# Side-chain swaps in a minibinder against a DUF1906 domain-containing protein

The target is a DUF1906 domain-containing protein from Pseudomonadota.

Target sequence: MPRTSLTAARPRNKTSRPRSDPHDWSRKQQRTNRRCQFIRYYARSARPKTIIPEEAKLLSRQGFGILPIFQDSSRHISNFSSSIGTANAKSAMGFAKRVGQPKDRGSTIFFAVDLDYPATQIDGPILAYFHAIKEEINGTFVIGAYGSGAVLSKLLAEGLITVPWISMSRLFLGTEQFFYSNRWSMRQVPPEVAHGPSGVGYDRNIVRVPRREIGAFQVDESGKGSLA

Starting binder sequence: MKKYIKSKEYKEKYELLIELAKALGFTDKEIEEIESELDEVYEAFRKEYKDDDNEEFIEDLLDELLLIFPMIILNGKQ

Predicted structure:
Amino acid sequence: MPRTSLTAARPRNKTSRPRSDPHDWSRKQQRTNRRCQFIRYYARSARPKTIIPEEAKLLSRQGFGILPIFQDSSRHISNFSSSIGTANAKSAMGFAKRVGQPKDRGSTIFFAVDLDYPATQIDGPILAYFHAIKEEINGTFVIGAYGSGAVLSKLLAEGLITVPWISMSRLFLGTEQFFYSNRWSMRQVPPEVAHGPSGVGYDRNIVRVPRREIGAFQVDESGKGSLA
Amino acid sequence: MKKYIKSKEYKEKYELLIELAKALGFTDKEIEEIESELDEVYEAFRKEYKDDDNEEFIEDLLDELLLIFPMIILNGKQ
């Protein structure tokens, strides 16, 4: 059974020093290195940094796939509306074009719904947000979402996403049920922050679907993208 | 990469990665090639964000490259 590990670049928690265990990055990554995907940001701000073409080429030369997540403000209900969905989709497609993400419906862009939201907010503004994203993307890319089980369940039921990525907060609405339903494509590893050999913290994710189904991409030296 | 690192903490982290690469069987030449690629990415990020001399931005960029470096080493020889 193929397994893939994903690594996300995040701001470090410099005081968070759990028992760092080299096993966290060693055996699975050593055996699956050619199948590892890097999560990278499409962002309007400098934090998080948006992936640039030179980084995409480096990762691709080394055999890594790229999974972009659009990250703007996603931690308050006011960040979700039809108009914001349209604007965010347009920005994400602009970043995708710049880095060379392939447009042939095979590669994924993730959109974040961070934190726990009640059903009324999911059914209202969050749903309107994803409807607008789907409309604007118009099949150019596969649409993924990061969020609670309740968010992902609703978005799947409405046909608005293909690639559900569960947040690891089990107490978020519907998240434990969605995890055990085996409908998720990717999940964050439980709350331990993994540390690499340099002591740099990173988030790990487990992907349960093949690289081509998760929709990771690579770029060649000319900047032309393909499915990884 | 060494030339962009000012803090003692980050220099020590970087030296451990070089030792790891040698222990995994990378030659000095192979290590220099990886370092050159990371330097190019560092410089490209600095050019993209050229007006950002923010210490936090530089530190986050170094953290990212210090994560990518071991992943390259593990991907290439394991």

All structures and changes in binding described here are computed predictions, and none has been confirmed by measurement.

## Trial 1: D52E

Binder Asp52, in the loop between helices 2 and 3, has no steady contact with the target. The predicted status of D52E is improved affinity over the starting design. Glu52 rests against target Ala46, and binder Met71 gains contact with target Asn33. The extra methylene probably adds reach while preserving the charge. This variant becomes the current lead.

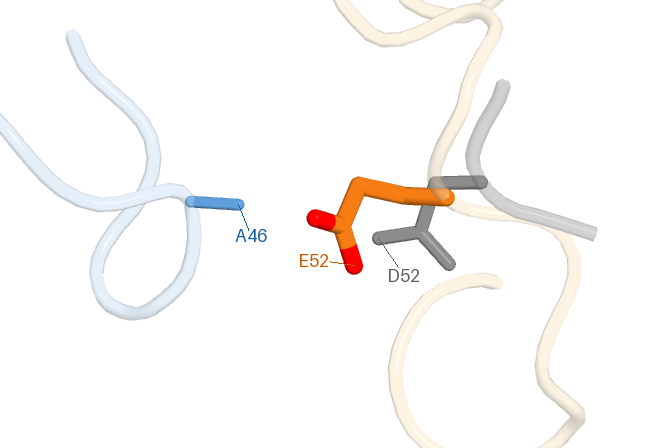
D52E near target Ala46, with the old side chain in gray, the new one in orange and the target in blue. In every panel, a dashed line is a polar contact in that particular model; only those that persist from model to model count as bonds in the text.

## Trial 2: E9G and Y49K

Binder Glu9 in helix 1 makes no lasting target contact, whereas loop residue Tyr49 lies against target Ala46 and Lys49 and hydrogen-bonds to the Thr50 backbone. With E9G and Y49K, the binder is predicted to end up binding far worse. No reliable bound arrangement emerges. Losing the tyrosine may unseat the loop, and glycine may destabilize the helix, but their effects cannot be separated.

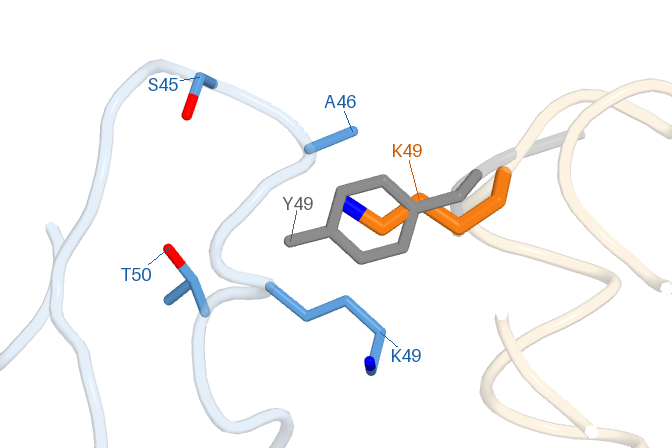
Y49K laid onto the earlier pose, beside target Ser45, Ala46, Lys49 and Thr50.

## Trial 3: M71F and N75E

In binder helix 3, Met71 nestles among target Trp25, Asn33, Cys36, Phe38 and Phe64. Binder Asn75 touches target Phe64 and hydrogen-bonds to the Gln62 backbone. Under M71F with N75E, interaction with the target is expected to be strongly disfavored. The binder cannot be placed with confidence. A rigid ring may not fit where methionine does, or glutamate may fail to replace the amide as a hydrogen-bond donor.

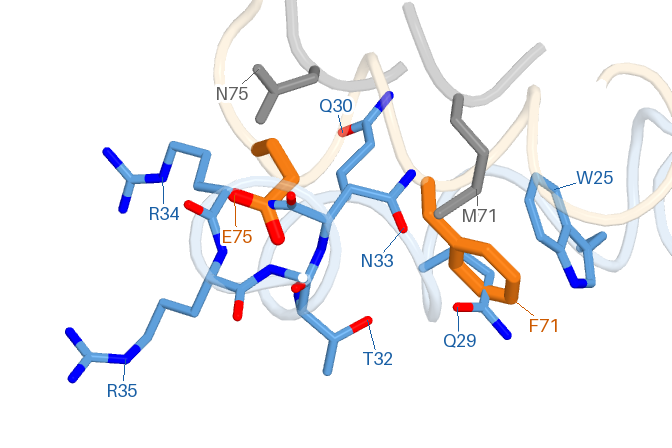
M71F and N75E laid onto the earlier pose, with target residues including Trp25, Asn33 and Cys36.

## Trial 4: Y49D

This swap changes only binder Tyr49, the loop's contact with target Ala46, Lys49 and Thr50. Per the model, Y49D probably lowers affinity sharply. Again there is no trustworthy pose. Aspartate presumably lacks both the ring's packing surface and the length to reach the target backbone.

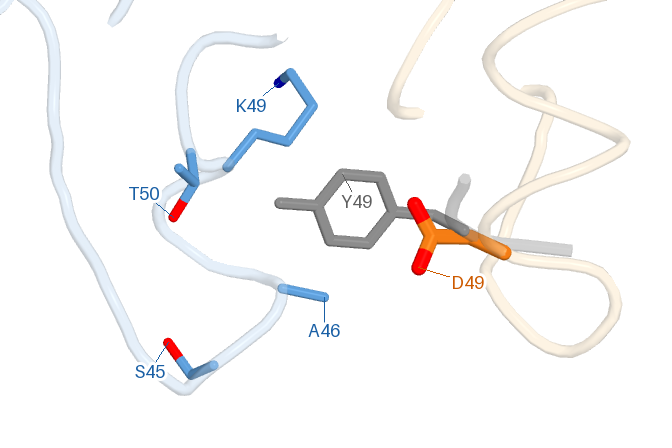
Y49D laid onto the earlier pose, beside target Ser45, Ala46, Lys49 and Thr50.

## Trial 5: F45Y and E64L

Phe45 in binder helix 2 touches target Lys49, Ile52 and Glu55. Glu64 in binder helix 3 forms a salt bridge with target Lys49 but sits near the like-charged Glu55. Provided F45Y and E64L are present, the binder's hold is predicted to tighten.

Tyr45 hydrogen-bonds to target Arg40, Glu55 and the Thr50 backbone, and packs against Pro48, Ile52 and Glu55. Leu64 leans on target Arg40. The gain may come from the added hydroxyl, from relief of charge repulsion, or from both. The two swaps enter the current lead.

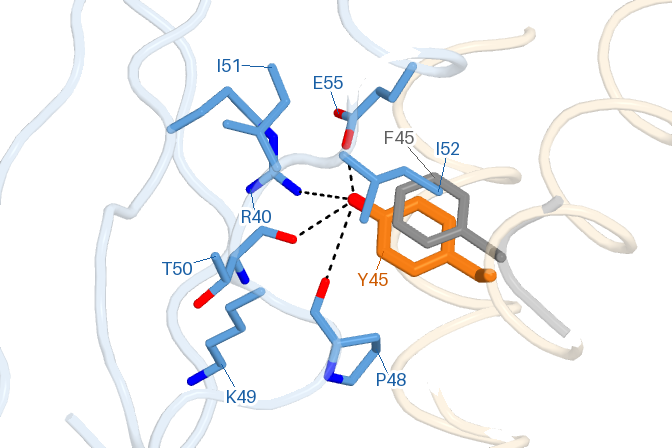
F45Y among target residues including Arg40, Thr50, Ile52 and Glu55.

## Trial 6: V41Y

Val41 in binder helix 2 sits against Glu55 and Leu58 of a target helix. Under V41Y, computed affinity moves steeply downward. Tyr41 keeps both partners and adds a hydrogen bond to Glu55, but binder Glu37 loses target Leu58, and binder Ile68 loses target Glu55. The bulky ring probably wedges its neighbors away.

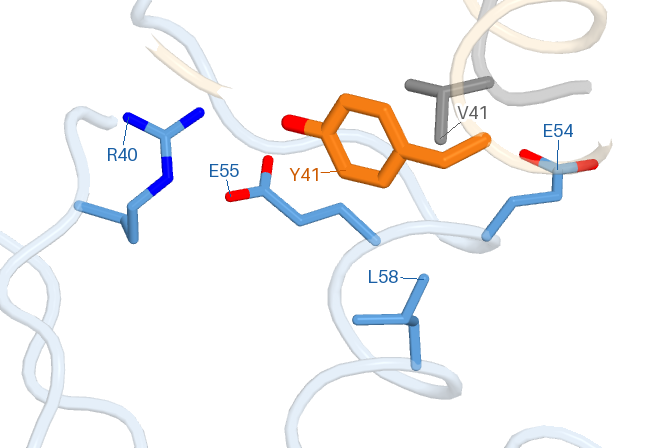
V41Y with target Arg40, Glu54, Glu55 and Leu58.

## Trial 7: Y45L and P70W

Binder Tyr45 hydrogen-bonds to target Arg40, Thr50 and Glu55, while Pro70 in binder helix 3 touches target Pro197. The modelled status of Y45L with P70W is diminished affinity versus the current lead. Leu45 retains only target Ile52, and Trp70 covers target Gly196 and Pro197. The lost hydrogen bonds are a plausible cause, although the tryptophan's own effect is unknown.

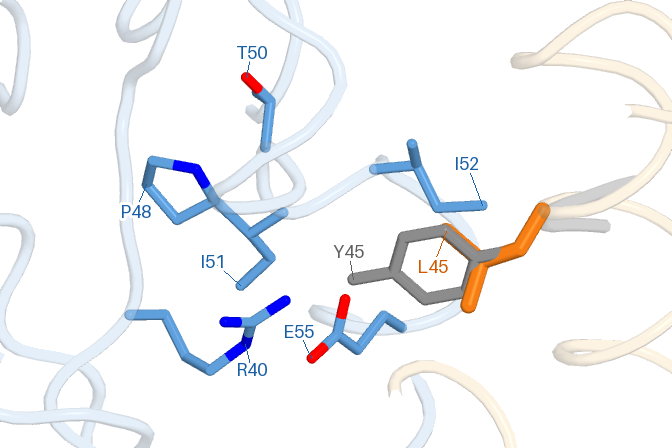
Y45L with target residues including Arg40, Thr50, Ile52 and Glu55.

## Trial 8: P70L

Here binder Pro70, which contacts target Pro197, is replaced alone. As for P70L, the binder ends up binding better in the prediction. Leu70 still meets Pro197, but the pose shifts: binder Leu16, Leu64 and Leu67 gain target Ser198, Glu55 and Thr4, respectively, while some other contacts with Pro197 and Ser198 disappear. Leucine suits a helix better than proline and may let helix 3 settle more favorably. The swap joins the current lead.

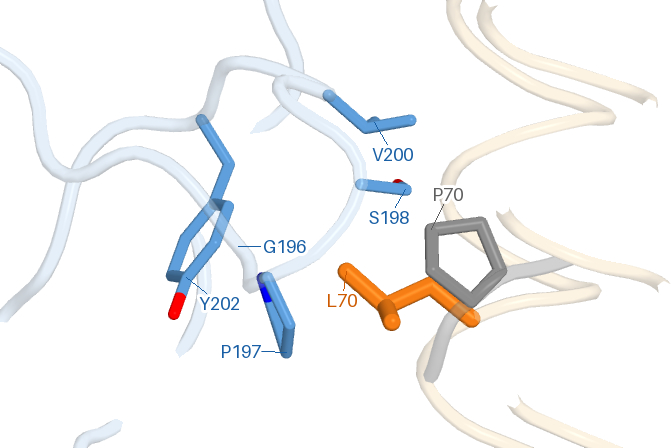
P70L beside target Gly196, Pro197, Ser198, Val200 and Tyr202.

## Trial 9: D60Y

Asp60 in binder helix 3 forms a salt bridge with target Arg47 and touches target Met1, hydrogen-bonding to its backbone. Under the D60Y variant, the modelled interaction is heavily disfavored. The binder moves, bringing Tyr60 against target Phe38, Arg40 and Glu55, and helix 1 loses contacts with target Pro197 and Ser198. A large neutral ring seems unable to stand in for the acid.

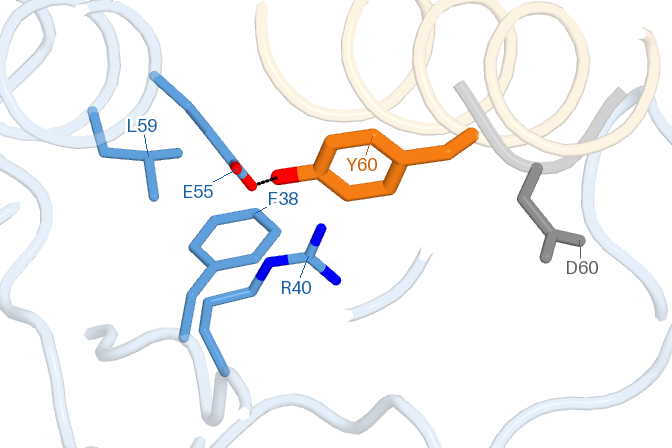
D60Y with the old binder laid onto the new pose, near target Phe38, Arg40, Glu55 and Leu59.

## Trial 10: Y45V and Y49E

Binder Tyr45 hydrogen-bonds to target Arg40 and Glu55, and binder Tyr49 to the target's Thr50 backbone. Per the model, Y45V with Y49E probably lowers affinity a great deal. Val45 contacts target Lys49 and Ile52, while Glu49 only grazes target Ala46. Neither replaces those hydrogen bonds, so both swaps may contribute.

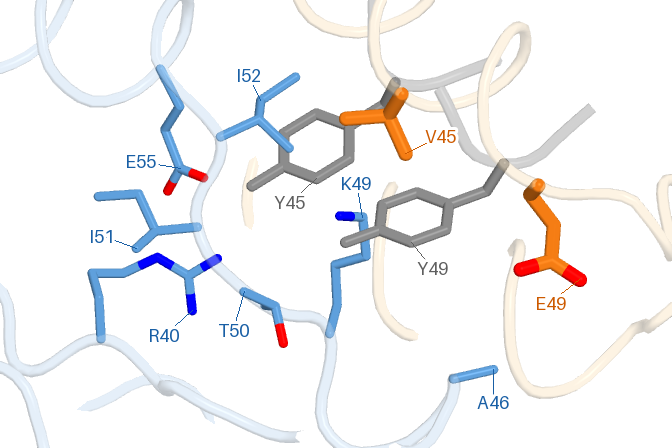
Y45V and Y49E with target residues including Arg40, Ala46, Lys49, Thr50 and Glu55.

## Trial 11: D60E

This swap lengthens binder Asp60, the partner of target Met1 and Arg47. With D60E present, the binder's grip is expected to hold about steady. Glu60 loses the backbone hydrogen bond but still touches Met1 and pairs with Arg47, suggesting that charge matters more here than exact length. The current lead keeps Asp60.

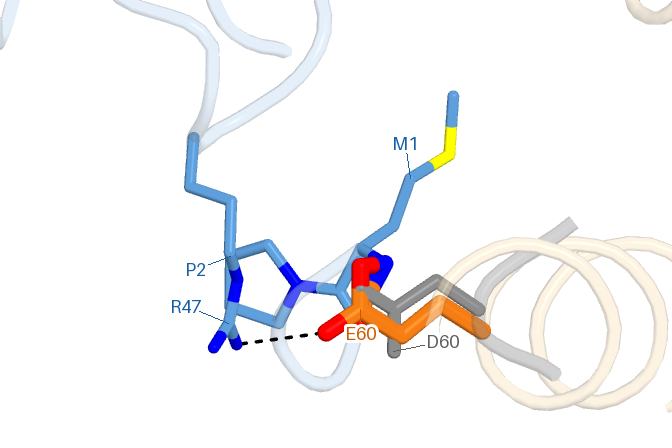
D60E with target Met1, Pro2 and Arg47.

## Trial 12: E52F

In the current lead, loop residue Glu52 lies along target Lys49 and forms a salt bridge with it. Under E52F, predicted affinity moves far downward. Phe52 merely brushes that lysine, the pose shifts, and binder Tyr45 and Leu64 lose their interactions with target Arg40. The charge pair probably helps keep the wider interface aligned.

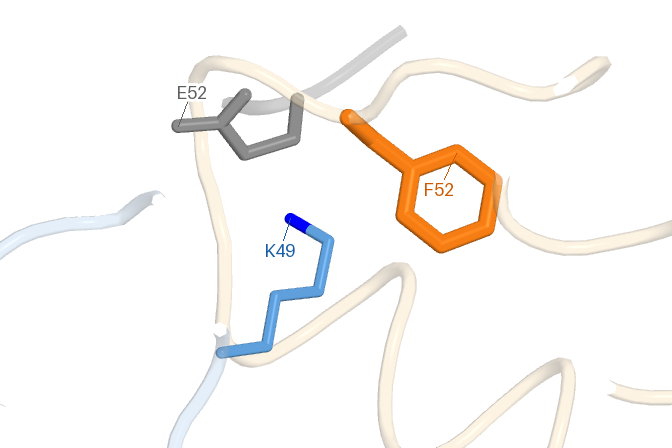
E52F beside target Lys49.

## Trial 13: E37F and D60E

Glu37 in binder helix 2 touches target Leu58, pairs with Arg61 and hydrogen-bonds to Gln62. Binder Asp60 engages target Met1 and Arg47. The computed status of E37F with D60E is greatly diminished affinity. Phe37 packs against target Leu58 and Gln62 without polar bonds, and Glu60 now meets target Pro48 and Lys49. Since D60E alone changes little, E37F is the likelier cause.

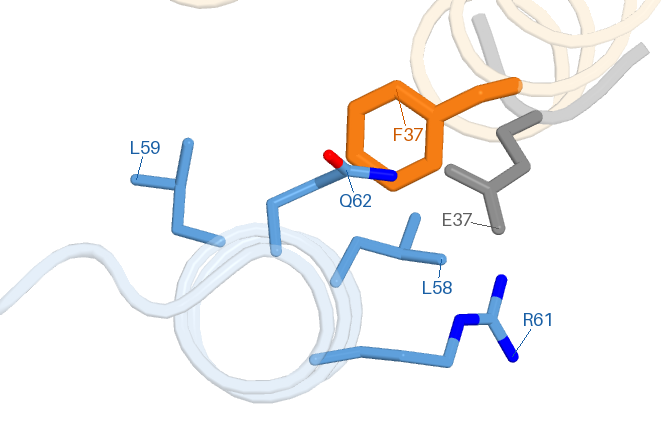
E37F with target Leu58, Leu59, Arg61 and Gln62.

## Trial 14: D63N

Asp63 in binder helix 3 has no consistent target partner. As for D63N, the binder is predicted to bind about as well as before. Asn63 only skims target Val200, so the charge here appears dispensable. The swap is not carried forward.

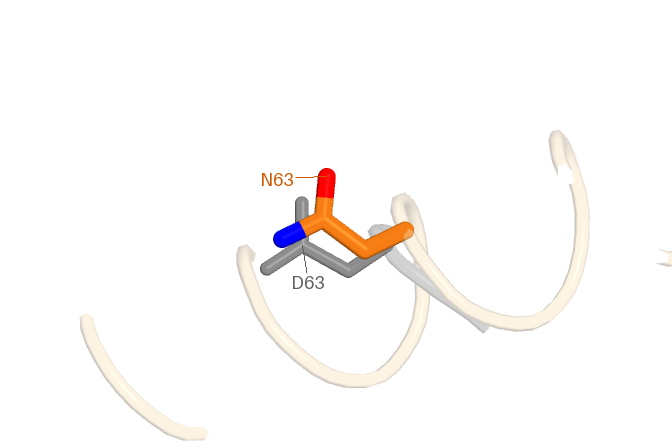
D63N, with no target residue close enough to be drawn.

## Trial 15: E52R and M71Y

Binder Glu52 pairs with target Lys49, and binder Met71 fits among target Leu6, Cys36, Phe38 and Phe64. Under E52R with M71Y, the interaction is predicted to be disfavored. Arg52 scarcely reaches target Ala46. Tyr71 keeps the methionine's partners and adds target Asn33 and a hydrogen bond to Tyr202. The lost salt bridge may outweigh these additions, or the ring may itself be a poor fit.

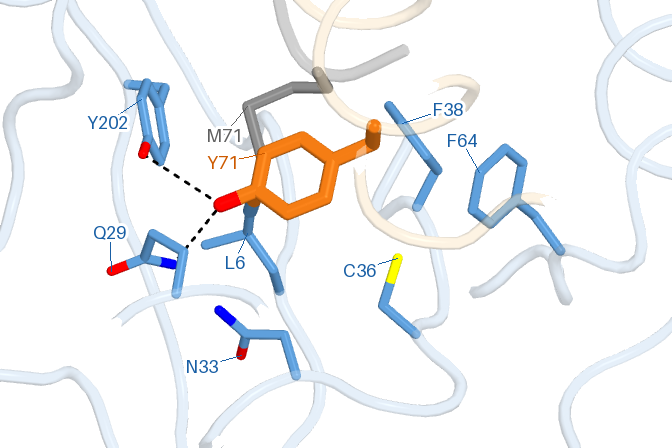
M71Y among target residues including Leu6, Cys36, Phe38, Phe64 and Tyr202.

## Trial 16: V41M and L74R

Binder Val41 contacts target Glu55 and Leu58, while Leu74, late in binder helix 3, lightly brushes target Gln29, Gln30 and Asn33. Per the model, V41M with L74R probably lowers affinity. Met41 adds target Glu54 and Arg74 hydrogen-bonds to target Tyr202, but binder Leu20 and Leu67 lose target Pro197 and Thr4, respectively. Excess bulk at position 41 would agree with V41Y, though neither swap is tested alone.

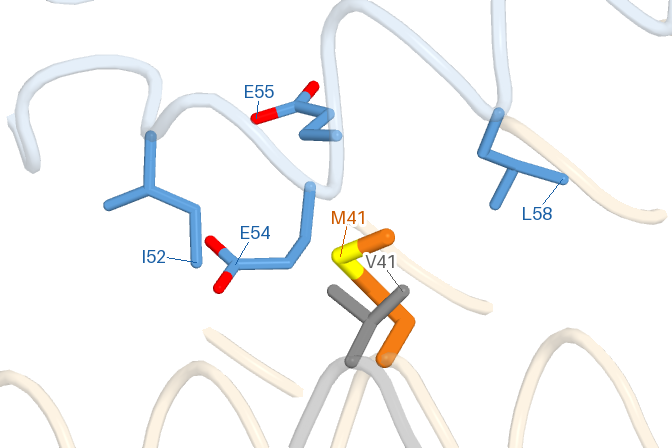
V41M with target Ile52, Glu54, Glu55 and Leu58.

## Trial 17: L74K

Binder Leu74, on the fringe of target Gln29, Gln30 and Asn33, now changes by itself. With L74K present, the binder's modelled hold stays about the same. Lys74 hydrogen-bonds to target Tyr202, while binder Met71 loses target Cys36 and binder Asn75 loses target Phe64. These changes may cancel, and the current lead keeps Leu74.

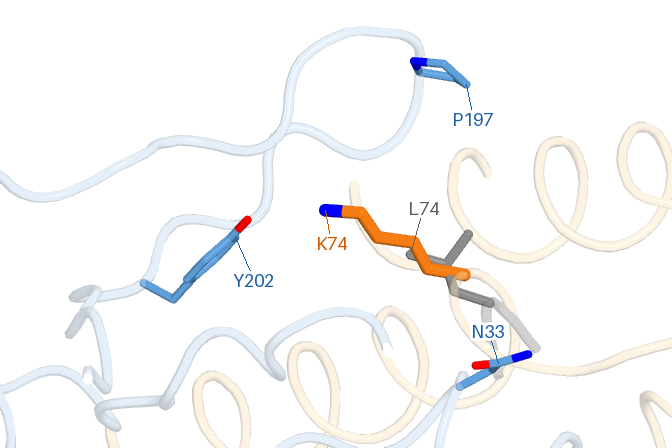
L74K with target Asn33, Pro197 and Tyr202.

## Trial 18: L64F

Leu64 in binder helix 3 rests against target Met1, Arg40 and Glu55. Under L64F, computed affinity moves downward. Phe64 keeps Arg40 and Glu55 but loses Met1, so the flat ring may fit this space less well than branched leucine. The swap is not kept.

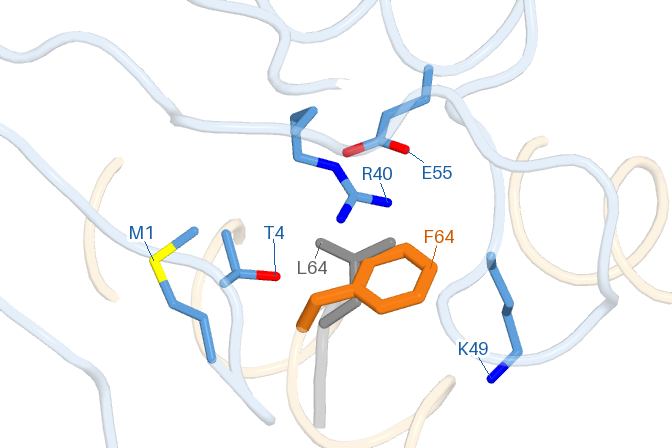
L64F with target Met1, Thr4, Arg40, Lys49 and Glu55.

## The resulting design

The best design overall is that of trial 8, carrying F45Y, D52E, E64L and P70L. It is predicted to bind far better than the start, with a confidently modelled interface.

Final binder sequence: MKKYIKSKEYKEKYELLIELAKALGFTDKEIEEIESELDEVYEAYRKEYKDEDNEEFIEDLLDLLLLIFLMIILNGKQ

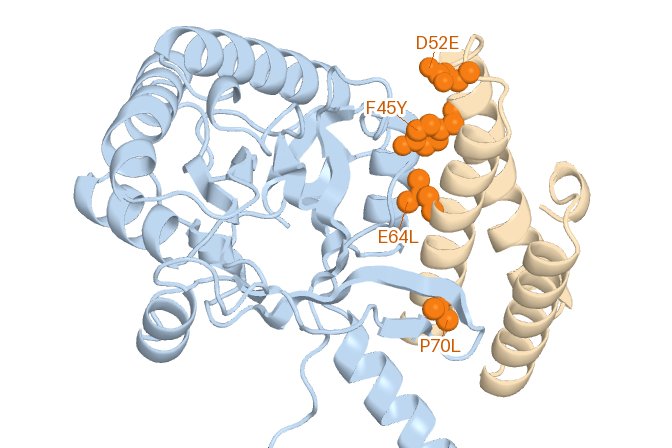
The whole final complex, with the target pale blue, the binder pale orange and the side chains that differ from the start as orange spheres.

## What this target wants from a binder

The predictions favor tyrosines at binder positions 45 and 49, where they combine packing with hydrogen bonds to target Arg40, Glu55 and the Thr50 backbone. They also favor acids opposite the target's basic residues: binder Glu37 at Arg61, binder Glu52 at Lys49, and either acid at binder position 60 near Arg47.

Elsewhere the preferred side chains are nonpolar and modest in size: valine at binder position 41, leucine at 64 and 70, and, less certainly, methionine at 71, which joins binder Leu67 and Ile68 around target Phe38. Binder positions 63 and 74 tolerate asparagine and lysine, respectively.

The predictions argue against removing either tyrosine, replacing the paired acids with aromatic rings, adding bulk beyond valine at 41 or leucine at 64, and leaving proline at 70. An acid at binder position 64, close to target Glu55, is probably also best avoided. A new hydrogen bond appears to be worth little when making it disturbs the surrounding contacts.